# A nanobody against a cyanobacterial sugar transporter permease

Our target is a sugar ABC transporter permease from Cyanophyceae, or possibly one domain of it. The site combines a helix, bearing acidic, amide and aromatic side chains, with a neighbouring strand.

Target sequence: MANVSNVKLIIGFNDPDLDDEEKNEQAQKLLQEIRELDEIEAAELLPDPNPPAGNKAFGGILAGFLMAEVSPANLKKLFGFLSDRFGNKPMKLKVKATDGRELEIEASSKEEFEYIKQQAQEFLNKQ

Starting nanobody: QWQLVESGGGLVQAGGSLRLSCTASGFTVSDNIMAWYRQTAGNEREWVAFISSDGDTGYAKSVKGRFTISRDNAKNTVYLQMNSLKPEDTAVYYCATPRPYPGGTYKFHWGQGTPVTVSS

Structure prediction before any mutation:
Amino acid sequence: MANVSNVKLIIGFNDPDLDDEEKNEQAQKLLQEIRELDEIEAAELLPDPNPPAGNKAFGGILAGFLMAEVSPANLKKLFGFLSDRFGNKPMKLKVKATDGRELEIEASSKEEFEYIKQQAQEFLNKQ
Amino acid sequence: QWQLVESGGGLVQAGGSLRLSCTASGFTVSDNIMAWYRQTAGNEREWVAFISSDGDTGYAKSVKGRFTISRDNAKNTVYLQMNSLKPEDTAVYYCATPRPYPGGTYKFHWGQGTPVTVSS
């Protein structure tokens, strides 16, 4: 319970039919929706954490990704929102604990999202 | 260190049943979420089922009602009971669990897989 104060979730659009501009538009819409949730601590478009060699990074943001911070108590609400928002569309998720551990996961259905939710909870609770 | 060994695959006729086993070493299955995936030639691995450390389970839509995941903690083994098999269930089946790596990143640790062929 006291192991994680706030969790960072990196949420990405993983639809192969979207180009970078379309993914960025979807991420901006999702960002606006998440910021309307009362219990979300912070949300923003994701800075590129691994600038590529050469010219693959533009504007310092990673297209189609955003980061949200949420308390453990509100994590269930955010997962519920994401499950409804993405439905059966592909999503990429990275869960960052405050102790530096990271879990990378993907889902493409509401059923798989329940697996993802359980996986993230066990990851955050594991010592 | 961490090993996952799948077994129990084989050839079975449509409508038949098969039970897959995944025996773990180097860690305790009841302390970890465990999952089954499957892969057909030329495709990405497809999630099939999970069992959480607390015993909660979930299934992909294509197998719900036909497949059951379970575990035997004394044998450190996870099972996938597959009933009412269809030709489209033909795949190599893998068990998997998140494993910590240096730098604090968790990534899936995979077994070698066990092939299942369902003939029509």

Every structure and binding effect we discuss is computed rather than measured. Numbering runs sequentially along each chain and follows no antibody scheme.

At the start, binder residues I33, A35, Y37, W47, F50 and F108 gather around Y115 on the target helix. The binder's CDR2 loop hydrogen-bonds to target Q118 and E122, while CDR3 pairs its backbone with that of target E102 on the strand. Each mutant is made from the best design so far, which we call the parent.

## CDR2 beside the helix

We begin with D54S in CDR2, and computed binding goes down. The parent's aspartate only grazes target E122, and removing an acid near another acid might seem helpful. But the mutant has no reliable predicted placement, and that faint contact does not explain the loss. We keep the starting design.

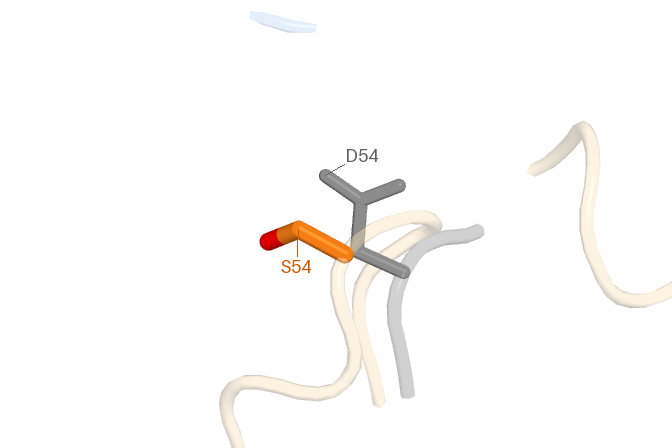
Here is D54S, with the old side chain gray and the new one orange; target residues, blue in these close-ups, are too distant to be drawn. These views use one predicted model apiece and draw its polar contacts as dashes; only those that persist from model to model count as bonds in the text.

Two residues along, D56N brings a predicted gain. The aspartate hydrogen-bonds to target Q118, whereas the asparagine merely brushes it, so the direct contacts do not account for the improvement. Asparagine has nearly the same shape without the charge, which may suit a site rich in glutamates. This mutant becomes the parent.

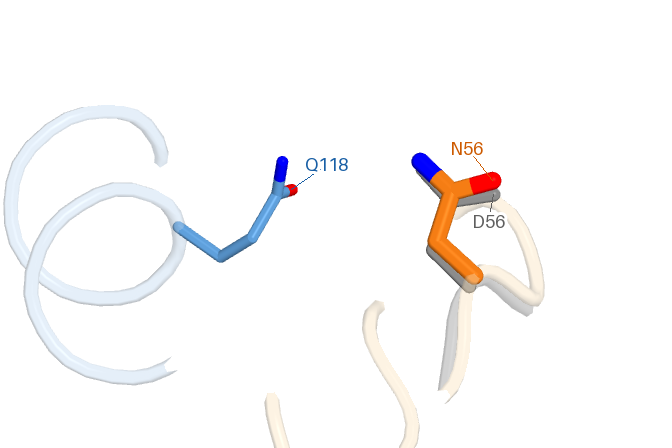
D56N is shown beside target Q118.

On this new parent, D54S gives a predicted loss again. Here D54 has no consistent partner on the target, and the serine mutant cannot be placed with confidence. Evidently, removing negative charge does not help everywhere. The aspartate might support the shape of the loop, and we retain it.

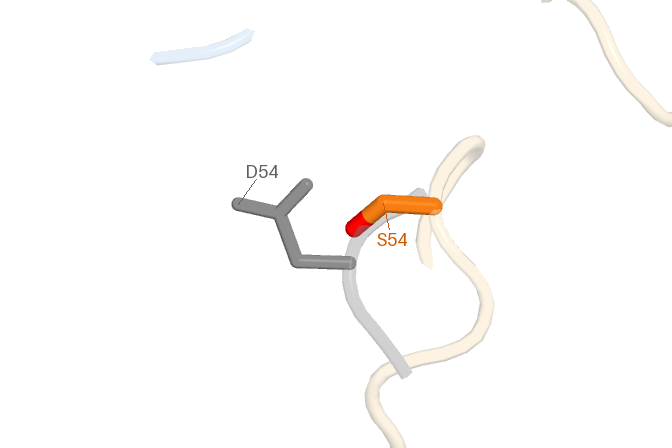
D54S appears in the D56N background, with no target residue near enough to draw.

With S52D, computed binding drops sharply. This CDR2 serine lies lightly against target Q118 and E122. The mutant's contacts are uncertain, but aspartate would put a larger, negatively charged group beside the glutamate, so crowding and repulsion are both plausible.

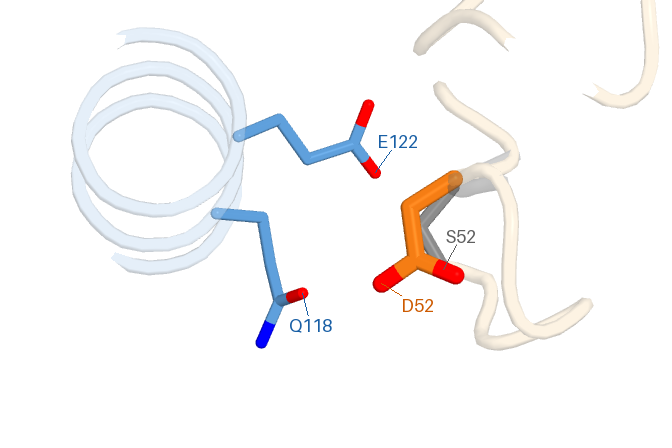
S52D is laid onto the parent's pose, alongside target Q118 and E122.

Next door, S53H produces a large predicted loss. Binder S53 hydrogen-bonds to target E122 through both its backbone and its side chain. No dependable arrangement emerges with histidine, whose ring probably cannot reproduce the close geometry of a small hydroxyl against a carboxylate.

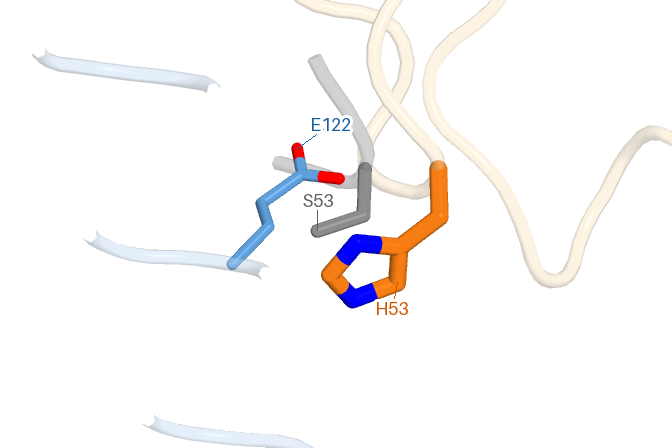
S53H is shown with target E122.

## CDR1 and CDR2 along the helix face

Moving to CDR1, we try I33T, and computed binding falls steeply. The isoleucine rests against target Y115, Q118 and Q119, while its backbone hydrogen-bonds to E122. Threonine keeps the branching but is shorter and more polar. Its contacts are unresolved, so we can only infer that it covers this part of the helix less well.

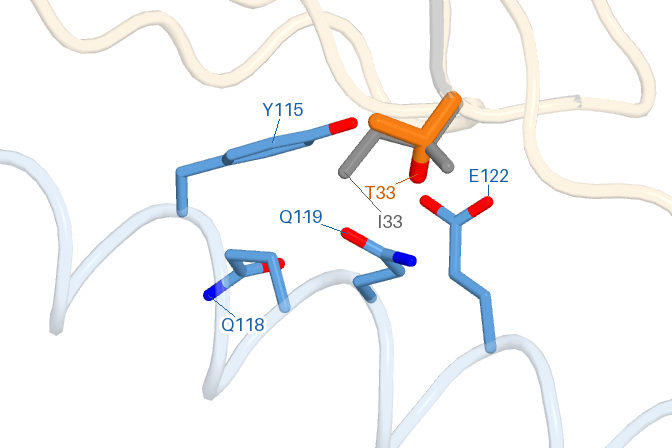
I33T is superimposed on the parent's pose, with target Y115, Q118, Q119 and E122.

At the far end of CDR2, Y59E comes out as a predicted loss. The tyrosine makes only glancing contact with target E111, and the mutant's position is uncertain. A glutamate could repel E111, though losing the tyrosine may matter in itself.

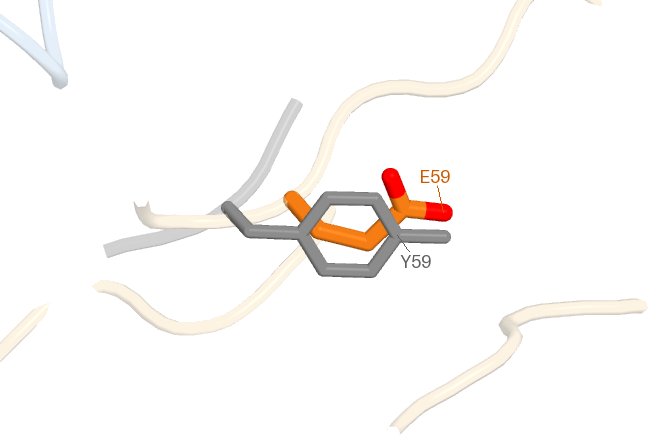
Y59E is shown without target residues, none being close enough to draw.

Back in CDR1, the result for I33H is a large predicted loss. We get no trustworthy view of what replaces the isoleucine's packing on target Y115, Q118 and Q119. Since a smaller polar residue and a larger polar ring both fare badly, the likely requirement is a nonpolar side chain of about isoleucine's shape.

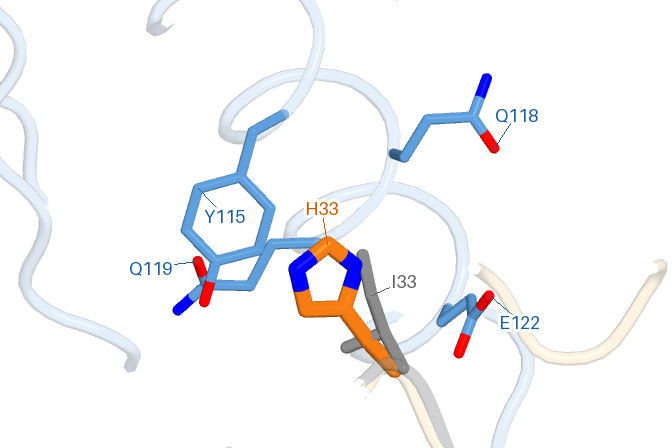
I33H is laid onto the parent's pose among target Y115, Q118, Q119 and E122.

S52H, in CDR2, sends computed binding far down. The serine's light contact with target Q118 and E122 gives way to a complex that cannot be modelled confidently. Histidine is usually neutral, which suggests that the trouble at this position goes beyond negative charge.

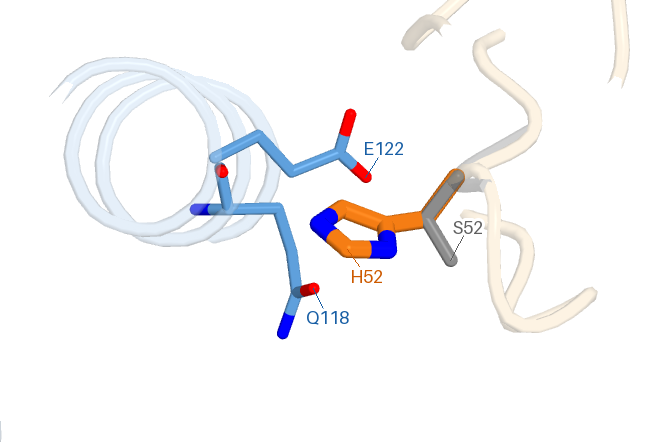
S52H is overlaid on the parent's pose near target Q118 and E122.

What about S52R? It carries a heavy predicted loss. In principle, arginine could turn the serine's marginal contact with target E122 into a salt bridge, but no convincing structure supports that. An opposite charge is of little use if the side chain has no room.

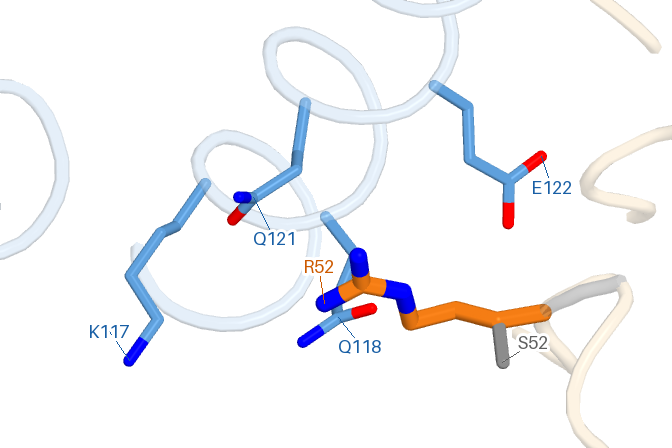
S52R is placed on the parent's pose, with target K117, Q118, Q121 and E122.

For S53K, computed binding also goes down a long way. Lysine offers a positive charge to target E122 but removes the hydroxyl that bonds to it, and the mutant's placement stays unsettled. Taken with the histidine result, this suggests that serine's short hydrogen bond is hard to replace.

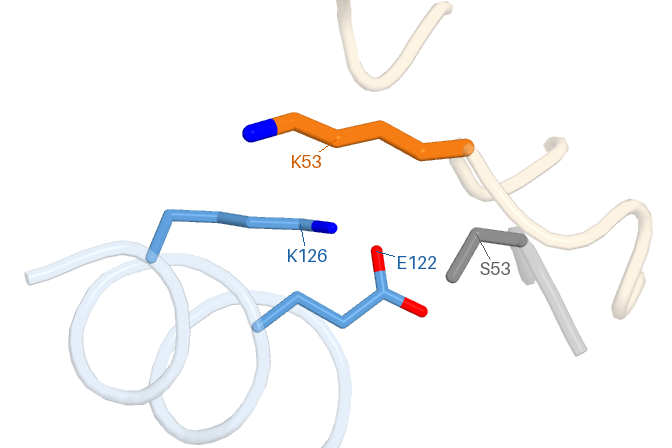
S53K appears with target E122 and K126.

S52F leads to a large predicted loss. An aromatic ring replaces the small side chain beside target Q118 and E122, and its contacts cannot be assigned reliably. Aspartate, histidine, arginine and phenylalanine differ widely in chemistry, yet all are bigger than serine. Limited space is the simplest inference, although the hydroxyl may also help shape CDR2.

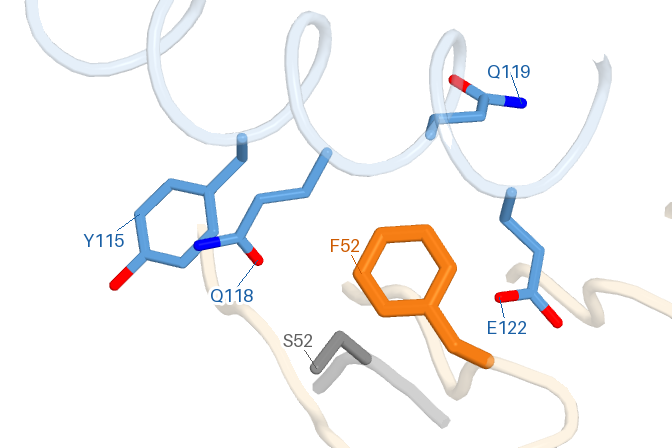
S52F is shown with target Y115, Q118, Q119 and E122.

With Y59H, computed binding is much lower. The parent's tyrosine only skims target E111, and the mutant yields no clear binding arrangement, so contacts leave the size of this loss unexplained. Repulsion cannot cover both the glutamate and histidine results; perhaps tyrosine supports the nanobody's own structure. Our parent still carries D56N alone.

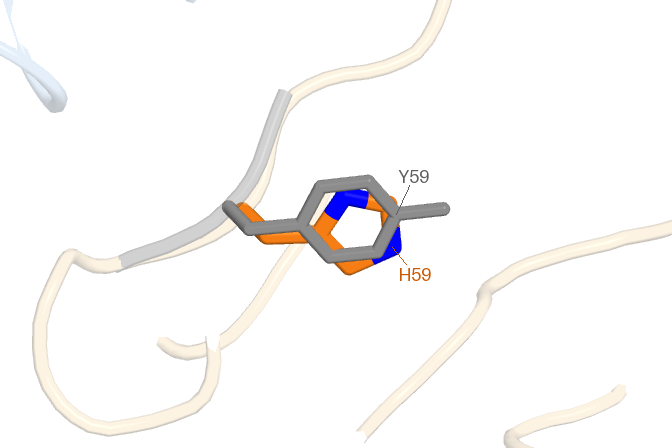
Y59H is shown, with no target residue within drawing distance.

## CDR3 at the helix and strand

Turning to CDR3, F108T delivers a large predicted gain. The phenylalanine lies against target Y115 and Q119, whereas the threonine just reaches Q119. New contacts appear elsewhere, in the binder's framework: Y37 now packs against target E112 and hydrogen-bonds to it, and K61 makes a backbone hydrogen bond to target E111.

One reading is that removing the bulky ring lets the framework settle closer to the helix. A side chain can make contacts of its own and still obstruct a better overall fit. The parent is now D56N+F108T.

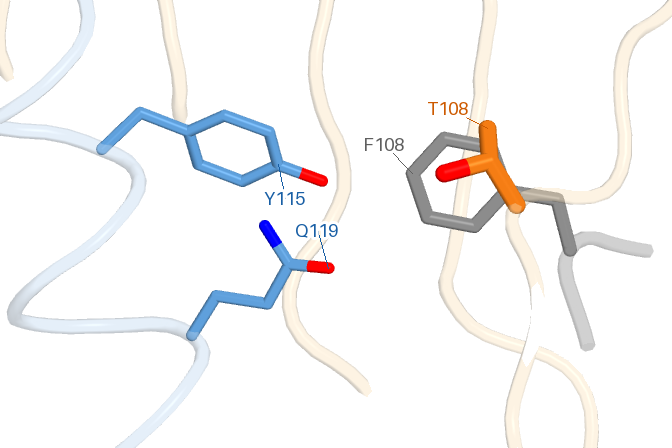
F108T is shown beside target Y115 and Q119.

Also in CDR3, G104I lowers computed binding. Like the glycine, the isoleucine forms a backbone-to-backbone hydrogen bond with target E102, and it adds packing against target G100 and R101. However, binder Y37 loses its contacts with target E112, and binder K61 loses its bond to target E111. Extra bulk at the strand may shift the nanobody enough to undo those helix contacts. We keep the glycine.

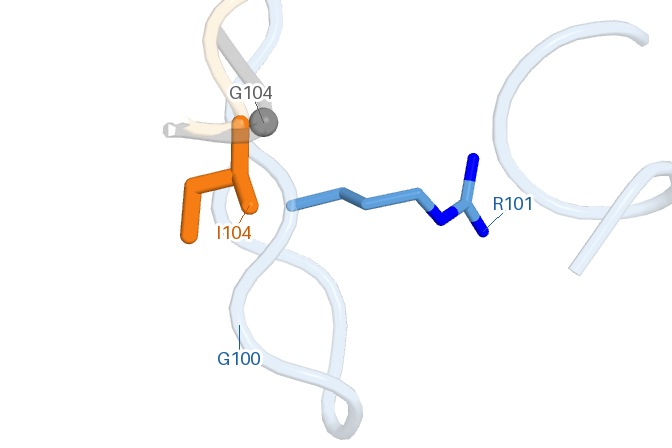
G104I is shown with target G100 and R101.

## The whole interface

The best design overall is D56N+F108T, with a large predicted gain over the start and a confidently modelled interface.

Final nanobody: QWQLVESGGGLVQAGGSLRLSCTASGFTVSDNIMAWYRQTAGNEREWVAFISSDGNTGYAKSVKGRFTISRDNAKNTVYLQMNSLKPEDTAVYYCATPRPYPGGTYKTHWGQGTPVTVSS

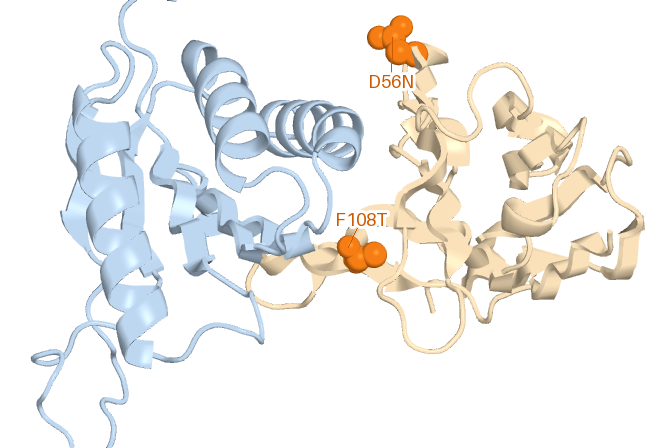
The final complex has the target in pale blue and the binder in pale orange, with the side chains changed by D56N+F108T as orange spheres.

So what does this target want? The predictions favor a nonpolar and aromatic surface around target Y115, supplied by binder I33, A35, Y37, W47 and F50. Hydrogen bonds flank that patch. On one side, binder Y37 and K61 reach target E112 and E111. On the other, binder I33 and S53 engage target E122, while binder D31 and N32 engage target K126. Along the strand, binder G104 and Y106 pair with the backbone of target E102, and Y106 also bonds to target E104 and rests on L103 and F123.

Among the binder side chains compared, the predictions favor isoleucine at 33, small serines at 52 and 53, neutral asparagine at 56, glycine at 104 and compact threonine at 108. They also favor keeping Y59 and D54, even though D54 ends up near the like charge of target E122. They argue against polar replacements at 33 and added bulk at 52, 53 or 104, even when the larger residue offers a complementary charge or more local packing.